User: The target is the Tat (twin-arginine translocation) pathway signal sequence protein from Halolamina, possibly just one domain of it.

Target sequence: MALSRRSFLPLPVAVALAGCTSLTNDAVEMAIENRSGGARDVTATATPVAEYDADDPPDPDFEGTVPPGSRQLVPDVAPSPEEGAEPIPTRVHVVTGPYEAIETLDVTGTGTIDVRITRNGLEMFFAGQD

Starting minibinder: QRRRKFNLSIGFVLRNKNGEPLTPEQRERLQRRVLAAVPGATVEEAREIVLRVFDEIEAELDAEEAAQ

Computed backbone of the complex, before any changes:
Amino acid sequence: MALSRRSFLPLPVAVALAGCTSLTNDAVEMAIENRSGGARDVTATATPVAEYDADDPPDPDFEGTVPPGSRQLVPDVAPSPEEGAEPIPTRVHVVTGPYEAIETLDVTGTGTIDVRITRNGLEMFFAGQD
Amino acid sequence: QRRRKFNLSIGFVLRNKNGEPLTPEQRERLQRRVLAAVPGATVEEAREIVLRVFDEIEAELDAEEAAQ
């Protein structure tokens, strides 16, 4: 019965501290805001145009229900270019109920792809800062 | 330090009350209004401006439809 005491956790279990590097990614986030007045099932992707293949479309970055009045954050959906590099044209595809939007947004800097669901449709844009 | 800059790229599918996408003229109206309002804004202010312009354009389209 003394075996369990020999398995005492070592202090380097703080390895979890080193694992936090993924939180410092330069990837762009997507925010999905539901202003339509009802819950919406949403499918969303963001894919650099250069990487998009219509014959092998990407898996969704988000697929789920967004409650009314809420804002769903989807981390790490698309890369941002290095400082000083050209913007990355990014294909954003969102489907929710009767609405479907496919738009190319020029991604650069630190920022968010904003998607807003309204009673009349979908709104999306990217705003970023170098 | 570098001069602060932001980048704004607008894509959208707004529909009128009949479920039709915005015309090119309506999209241009929205873009012009955003571009007129963002000079001097931080990126956070620009986001708010874009969202406000979206709300204004939707309300104007609804009013124009009702006046037919």

Reply: The structures and binding outcomes here are all computed predictions, not measurements.

User: What do K5Y, S9P, G11P and L51Y do to the binder? Its K5 grazes target G128–D130, strand residues S9 and G11 pair with the backbone of target F126 and M124, and helix residue L51 rests against target R116 and F125.

Reply: The variant is disfavored by the calculation, so the starting design remains the baseline. No reliable binding geometry emerges. Proline lacks the backbone NH used in strand pairing, a likely cause, though no change is tested alone.

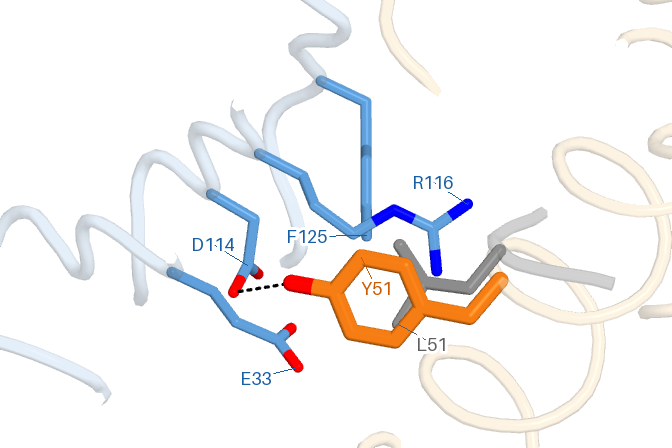
L51Y near target E33, D114, R116 and F125, with the old side chain gray, the new one orange and target residues blue. The close-ups each come from a single predicted structure, whose polar contacts are dashed; only those that persist from model to model count as bonds in the text.

User: What about I10L and V13S in the binder's strand? I10 touches target F125, while V13 touches target A101 and pairs with L122.

Reply: The prediction is about level, and neither is kept. Those contacts persist, and S13 adds a hydrogen bond to the backbone of target E100 without evident benefit.

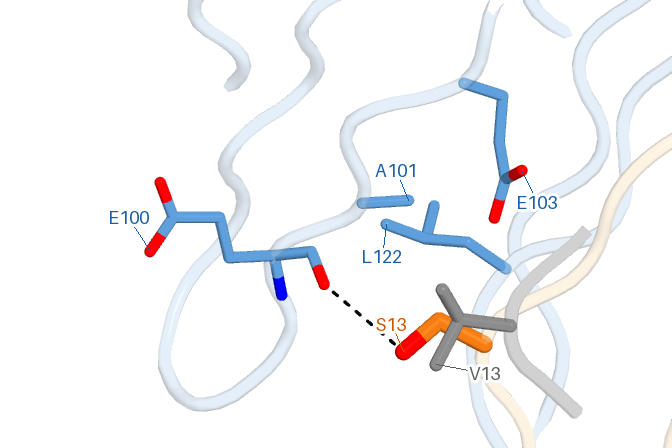
V13S beside target E100, A101, E103 and L122.

User: And S9P, L14G, P21K and F54L? Binder S9 pairs with target F126, L14 and F54 meet target E123, F54 also meets F125, and P21 has no stable partner.

Reply: They bring a large predicted loss, with the binder's placement left uncertain. Proline and flexible glycine may both undermine the strand.

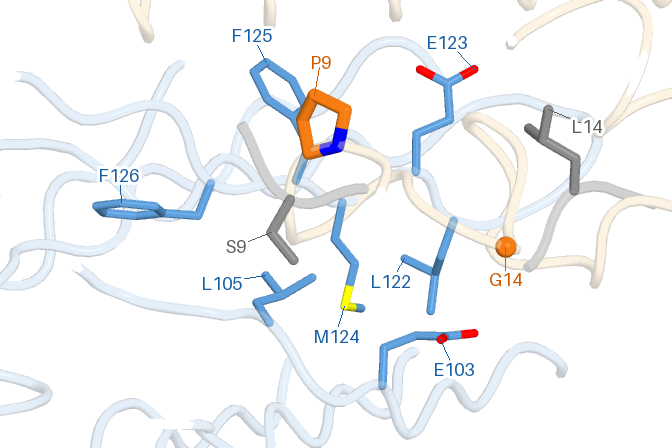
S9P and L14G laid onto the earlier pose, near target L105, E123 and F126.

User: How do R27Q, R47T, V50M and L51A fare? Binder R27 brushes target E103, R47 forms a salt bridge with target D114, and R47, V50 and L51 surround target F125.

Reply: The calculation disfavors them. The binder shifts, Q27 loses contact and T47 only skims target D114 and F125. M50 keeps F125, while A51 makes a backbone hydrogen bond to target R116. Losing the salt bridge and some nonpolar cover may explain it.

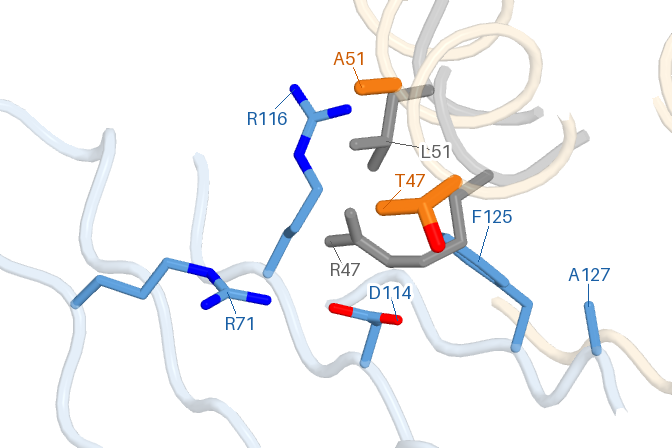
R47T and L51A near target D114, R116 and F125.

User: What of R27E and D62S? Binder R27 and D62 lightly touch target E103 and N120, respectively.

Reply: The predicted effect is negligible, so the baseline stands. Both contacts fade, as does binder E58's hold on target T118, suggesting that none is essential here.

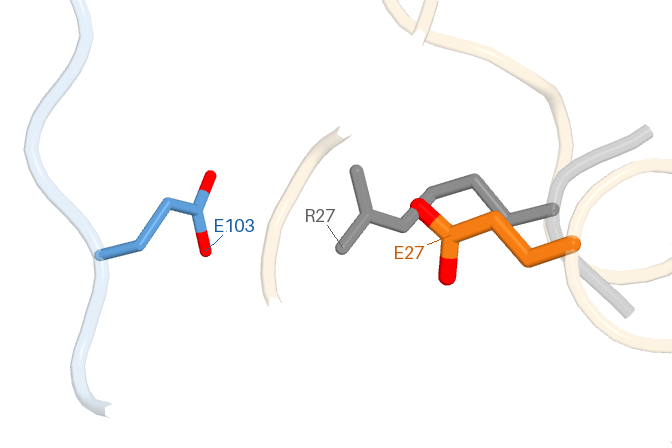
R27E near target E103.

User: Consider R2K, V13L, R27G and R47A. Binder R2 and R47 form salt bridges with target E83 and D114, V13 pairs with target L122, and R27 brushes target E103.

Reply: This is a predicted loss. Both bridges vanish as the binder moves, and L13 lies against target E123 without the L122 pairing. Lost charge pairs and a disturbed strand could each contribute.

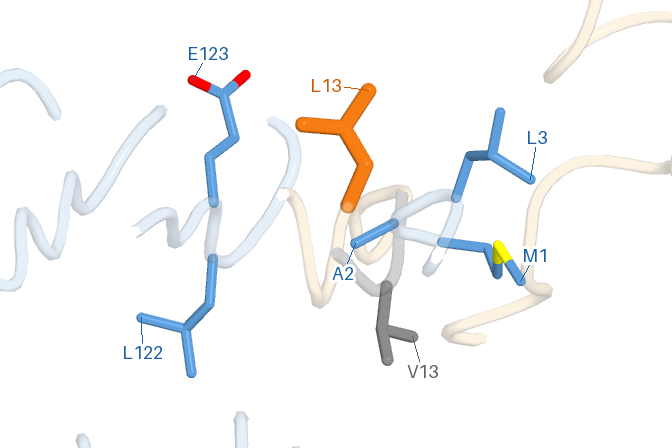
V13L near target L122 and E123, with the old binder laid onto the new pose.

User: What happens with F6N and L14A? Binder F6 skims target G128 and Q129, and L14 leans on target E123.

Reply: The calculation is roughly indifferent, and they are not adopted. The binder shifts, N6 has no lasting partner and A14 just reaches target L122. Neither large side chain seems indispensable.

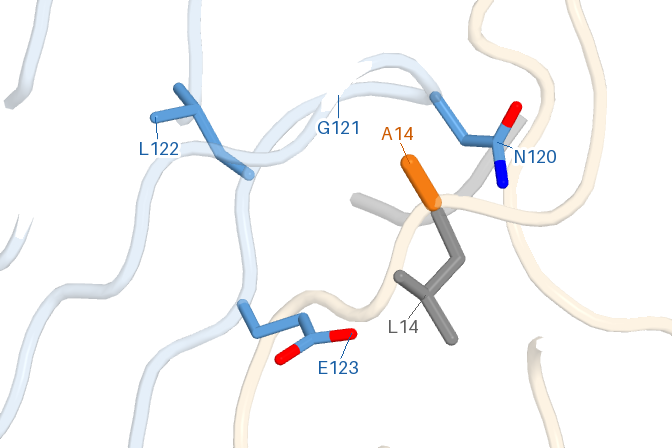
L14A beside target N120 through E123.

User: And S9V with G11Y? Binder S9 hydrogen-bonds to the backbone of target D106 and F126, and G11 to that of M124.

Reply: The pair is disfavored by the calculation. Y11 reaches target T104, L105 and D106, but the binder is displaced and its pairing with target F126, M124 and L122 is lost. Valine has no hydroxyl to offer, and tyrosine may be too bulky for close strand pairing.

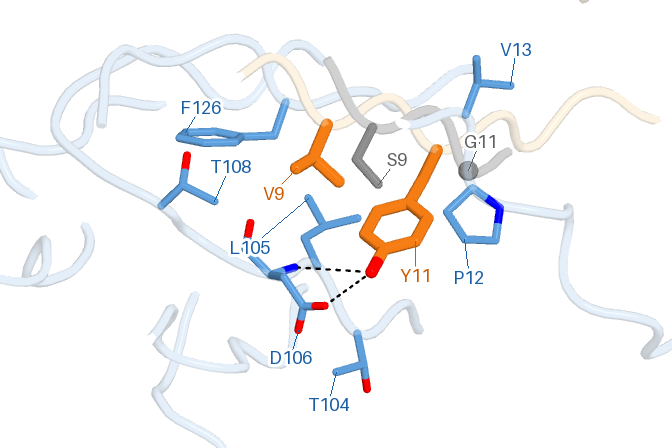
G11Y and S9V near target T104, L105, D106 and F126, with the old binder laid onto the new pose.

User: What about F12G with V13S? Binder F12 loosely contacts target E103 and L122–M124, while V13 touches A101 and pairs with L122.

Reply: This gives a predicted gain and becomes the baseline. The G12 backbone hydrogen-bonds to target E103, and S13 adds its bond to the E100 backbone. Binder E58 also bonds to target N120. Since V13S is neutral alongside I10L, removing the ring may be what helps, perhaps by letting E103 approach, but F12G is not tested alone.

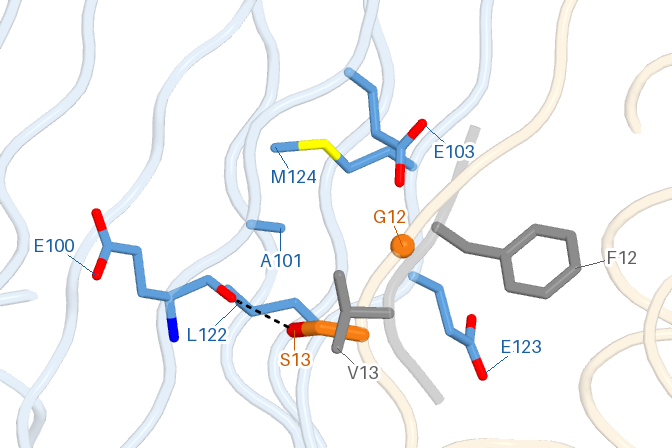
V13S and F12G near target E100, A101, E103 and L122.

User: From there, what do S9P, G12F, L14M and V50I do? Binder S9 pairs with target F126, G12 bonds to E103, L14 lies along N120–E123, and V50 touches F125.

Reply: The calculation strongly disfavors them. F12 and I50 meet target F125, M14 keeps only E123, and P9 hardly reaches F126. Binder G11 now pairs with F126, so the strand has slipped out of register, plausibly because proline cannot pair as serine does.

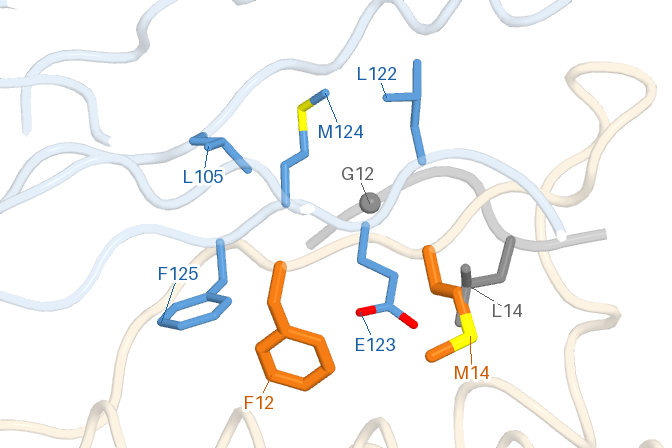
L14M and G12F near target E123 and F125, with the old binder laid onto the new pose.

User: How about S9P, I10V, L51N and E58Q? Binder S9 pairs with target F126, I10 and L51 contact F125, and E58 hydrogen-bonds to T118 and N120.

Reply: A large loss is predicted, and the complex has no dependable arrangement. P9 is again a suspect, although less cover for target F125 could add to it.

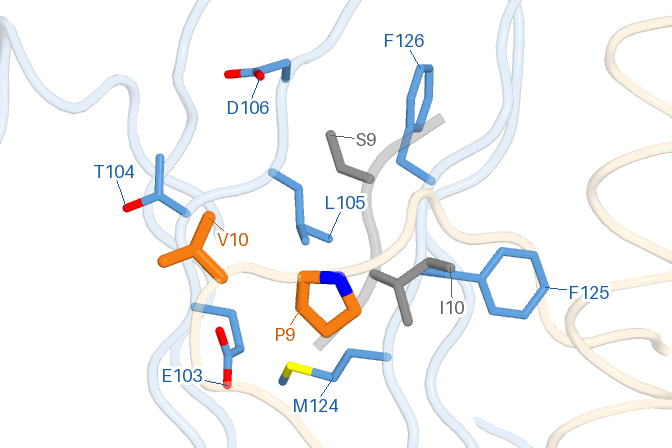
S9P and I10V laid onto the earlier pose, near target L105, F125 and F126.

User: And F6Y, R15Y, V50S and L51Y? Binder F6 grazes target G128, R15 pairs with N120, V50 and L51 touch F125, and L51 also touches R116.

Reply: They are heavily disfavored by the calculation. Y6 stays peripheral, and Y15 gains contacts with target Y99, E100 and G121. Y51 keeps target R116 but leaves F125, which now faces a small, polar S50. Poorer burial of that ring may outweigh the additions.

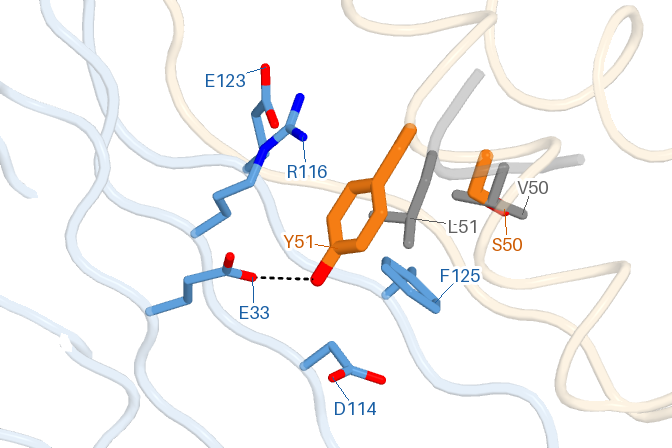
L51Y and V50S near target R116 and F125.

User: What of G11S, G12F, S13V and E58D? Binder G11 pairs with target M124, G12 and S13 bond to E103 and E100, and E58 bonds to T118 and N120.

Reply: The result is a predicted loss. S11 bonds to target E103, F12 meets E123 and D58 forms a salt bridge with R116, but those old bonds from positions 12, 13 and 58 disappear. Undoing the earlier beneficial pair probably accounts for some of this.

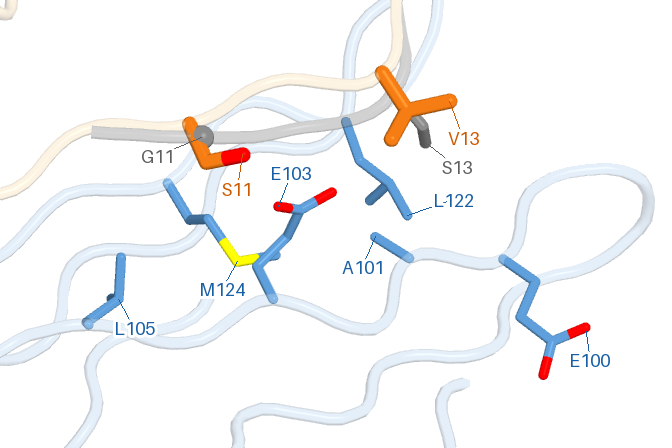
S13V and G11S near target E100, A101, E103 and M124.

User: Consider G11P, L14I, V43P and L51Y. Binder G11 pairs with target M124, L14 lines N120–E123, V43 covers A127–Q129, and L51 meets R116 and F125.

Reply: The predicted loss is large. In a shifted complex, P11 touches target M124 without pairing, I14 loses contact and P43 retains only Q129, although Y51 adds D114. Prolines in both strand and helix likely distort the binding surface.

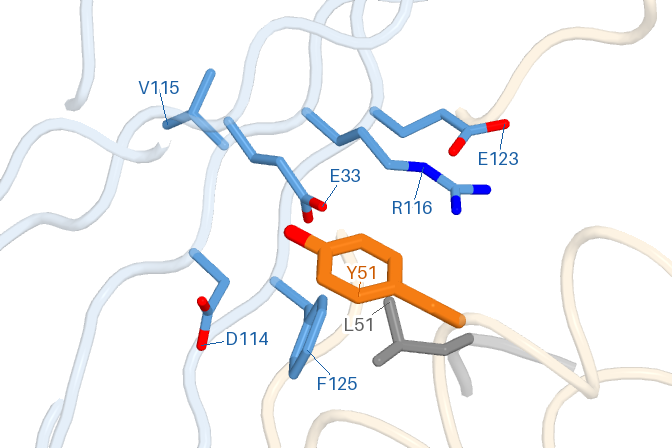
L51Y near target D114, R116 and F125.

User: What about just S9P and V43P? Binder S9 bonds to target D106 and F126, and V43 sits against A127–Q129.

Reply: The calculation strongly disfavors these too. Both prolines make only glancing contact, and binder N7 loses its pairing with target G128. That end of the strand seems to peel away, and either change could contribute.

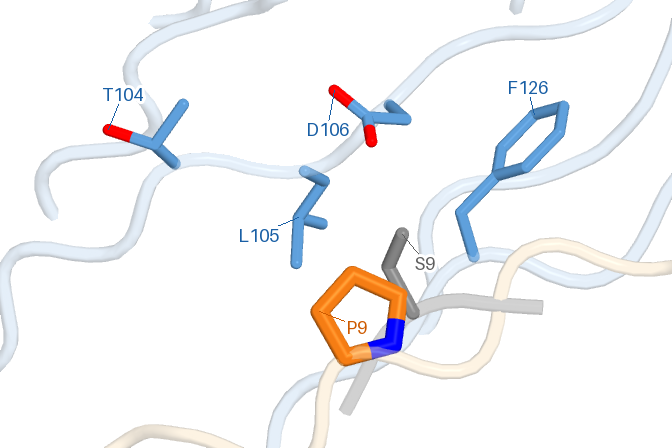
S9P near target L105, D106 and F126.

User: How do F6M, R15H, F54Y and D55S fare? Binder F6 skims target G128, R15 pairs with N120, F54 touches E123, and D55 forms salt bridges with R35 and R116.

Reply: Little change is predicted, and the baseline stays. M6 and H15 keep the old contacts. S55 loses the bridges, while Y54 adds a hydrogen bond to the backbone of target M124, so the effects may cancel.

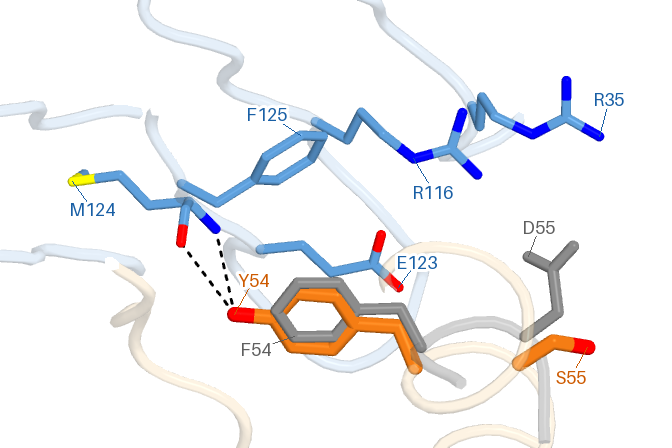
F54Y and D55S near target R35, R116, E123 and M124.

User: And I10F, R15H, A46K and F54L? Binder I10 touches target F125, R15 pairs with N120, A46 brushes A127, and F54 meets E123.

Reply: The calculation disfavors them by a wide margin. F10 and L54 both contact target F125, but K46 has no partner, H15 loses its pairing and binder S13 lets go of target E100 and A101. R15H is tolerated in the previous variant, so altered packing around F125 may be unsettling the strand.

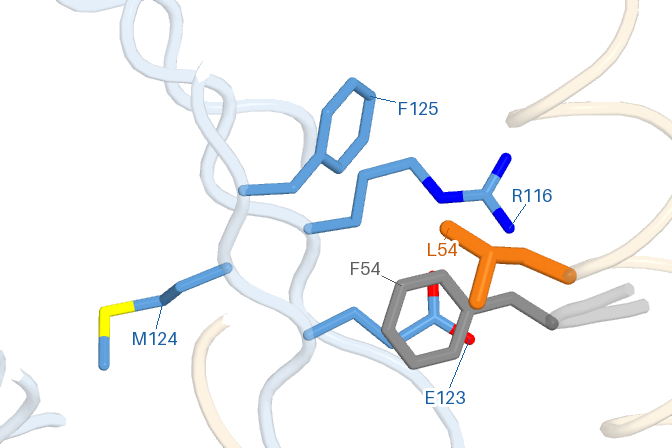
F54L near target R116, E123 and F125.

User: What do F6P, K17A, P39E and L51E do? In the binder's loops, F6 grazes target G128, while K17 and P39 have no regular partner. Helix residue L51 contacts target R116 and F125.

Reply: The variant is favored by the calculation and becomes the baseline. P6 still grazes G128, and A17 and E39 remain unengaged. E51 keeps F125 and makes a backbone hydrogen bond to R116, despite lying near acidic target E33 and D114. Binder L8 gains target F125, and R15 gains P98 and Y99. These additions may help, but the contacts do not reveal which change is responsible.

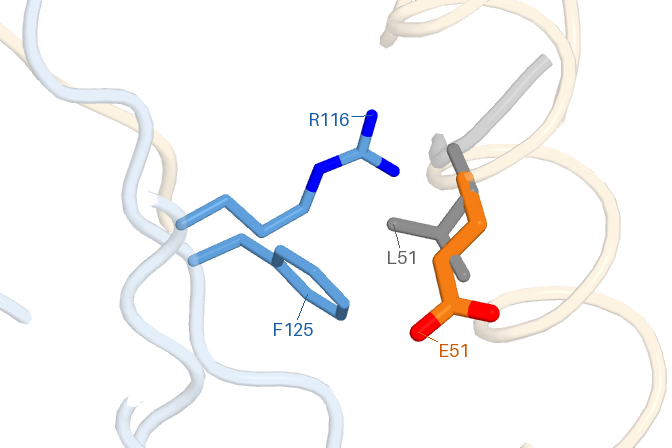
L51E beside target R116 and F125.

User: Which design is best overall, and what does this target want?

Reply: That last variant is best, with a large predicted gain over the start and a confidently modelled interface. It carries F6P, F12G, V13S, K17A, P39E and L51E.

Final sequence: QRRRKPNLSIGGSLRNANGEPLTPEQRERLQRRVLAAVEGATVEEAREIVERVFDEIEAELDAEEAAQ

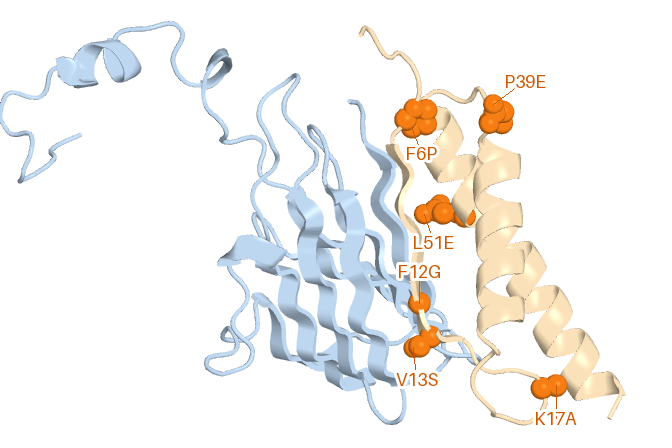
The whole final complex, with the target pale blue, the binder pale orange and side chains that differ from the start as orange spheres.

Above all, the predictions favor backbone pairing of binder N7, S9, G11, S13 and R15 with target G128, F126, M124, L122 and N120. Small residues suit this strand: serine at 9 and 13 to hydrogen-bond with target D106 and E100, and glycine at 11 and 12.

They also favor nonpolar cover for target F125 from binder L8, I10, V50 and an aromatic residue at 54, with V43 against target G128 and Q129. Around this core, acidic binder D55, D62 and E65 complement target R35, R116 and R119, and E58 bonds to target T118 and N120, though the D55 and D62 contacts appear dispensable. Glutamate is accommodated at binder 51.

The predictions argue against proline at binder 9, 11 or 43, although loop position 6 accepts it. Variants with a side chain at 11, a shorter residue replacing R47, tyrosine at 51 or leucine at 54 also lose ground. These always come with other changes, so each is a caution rather than a proven cause.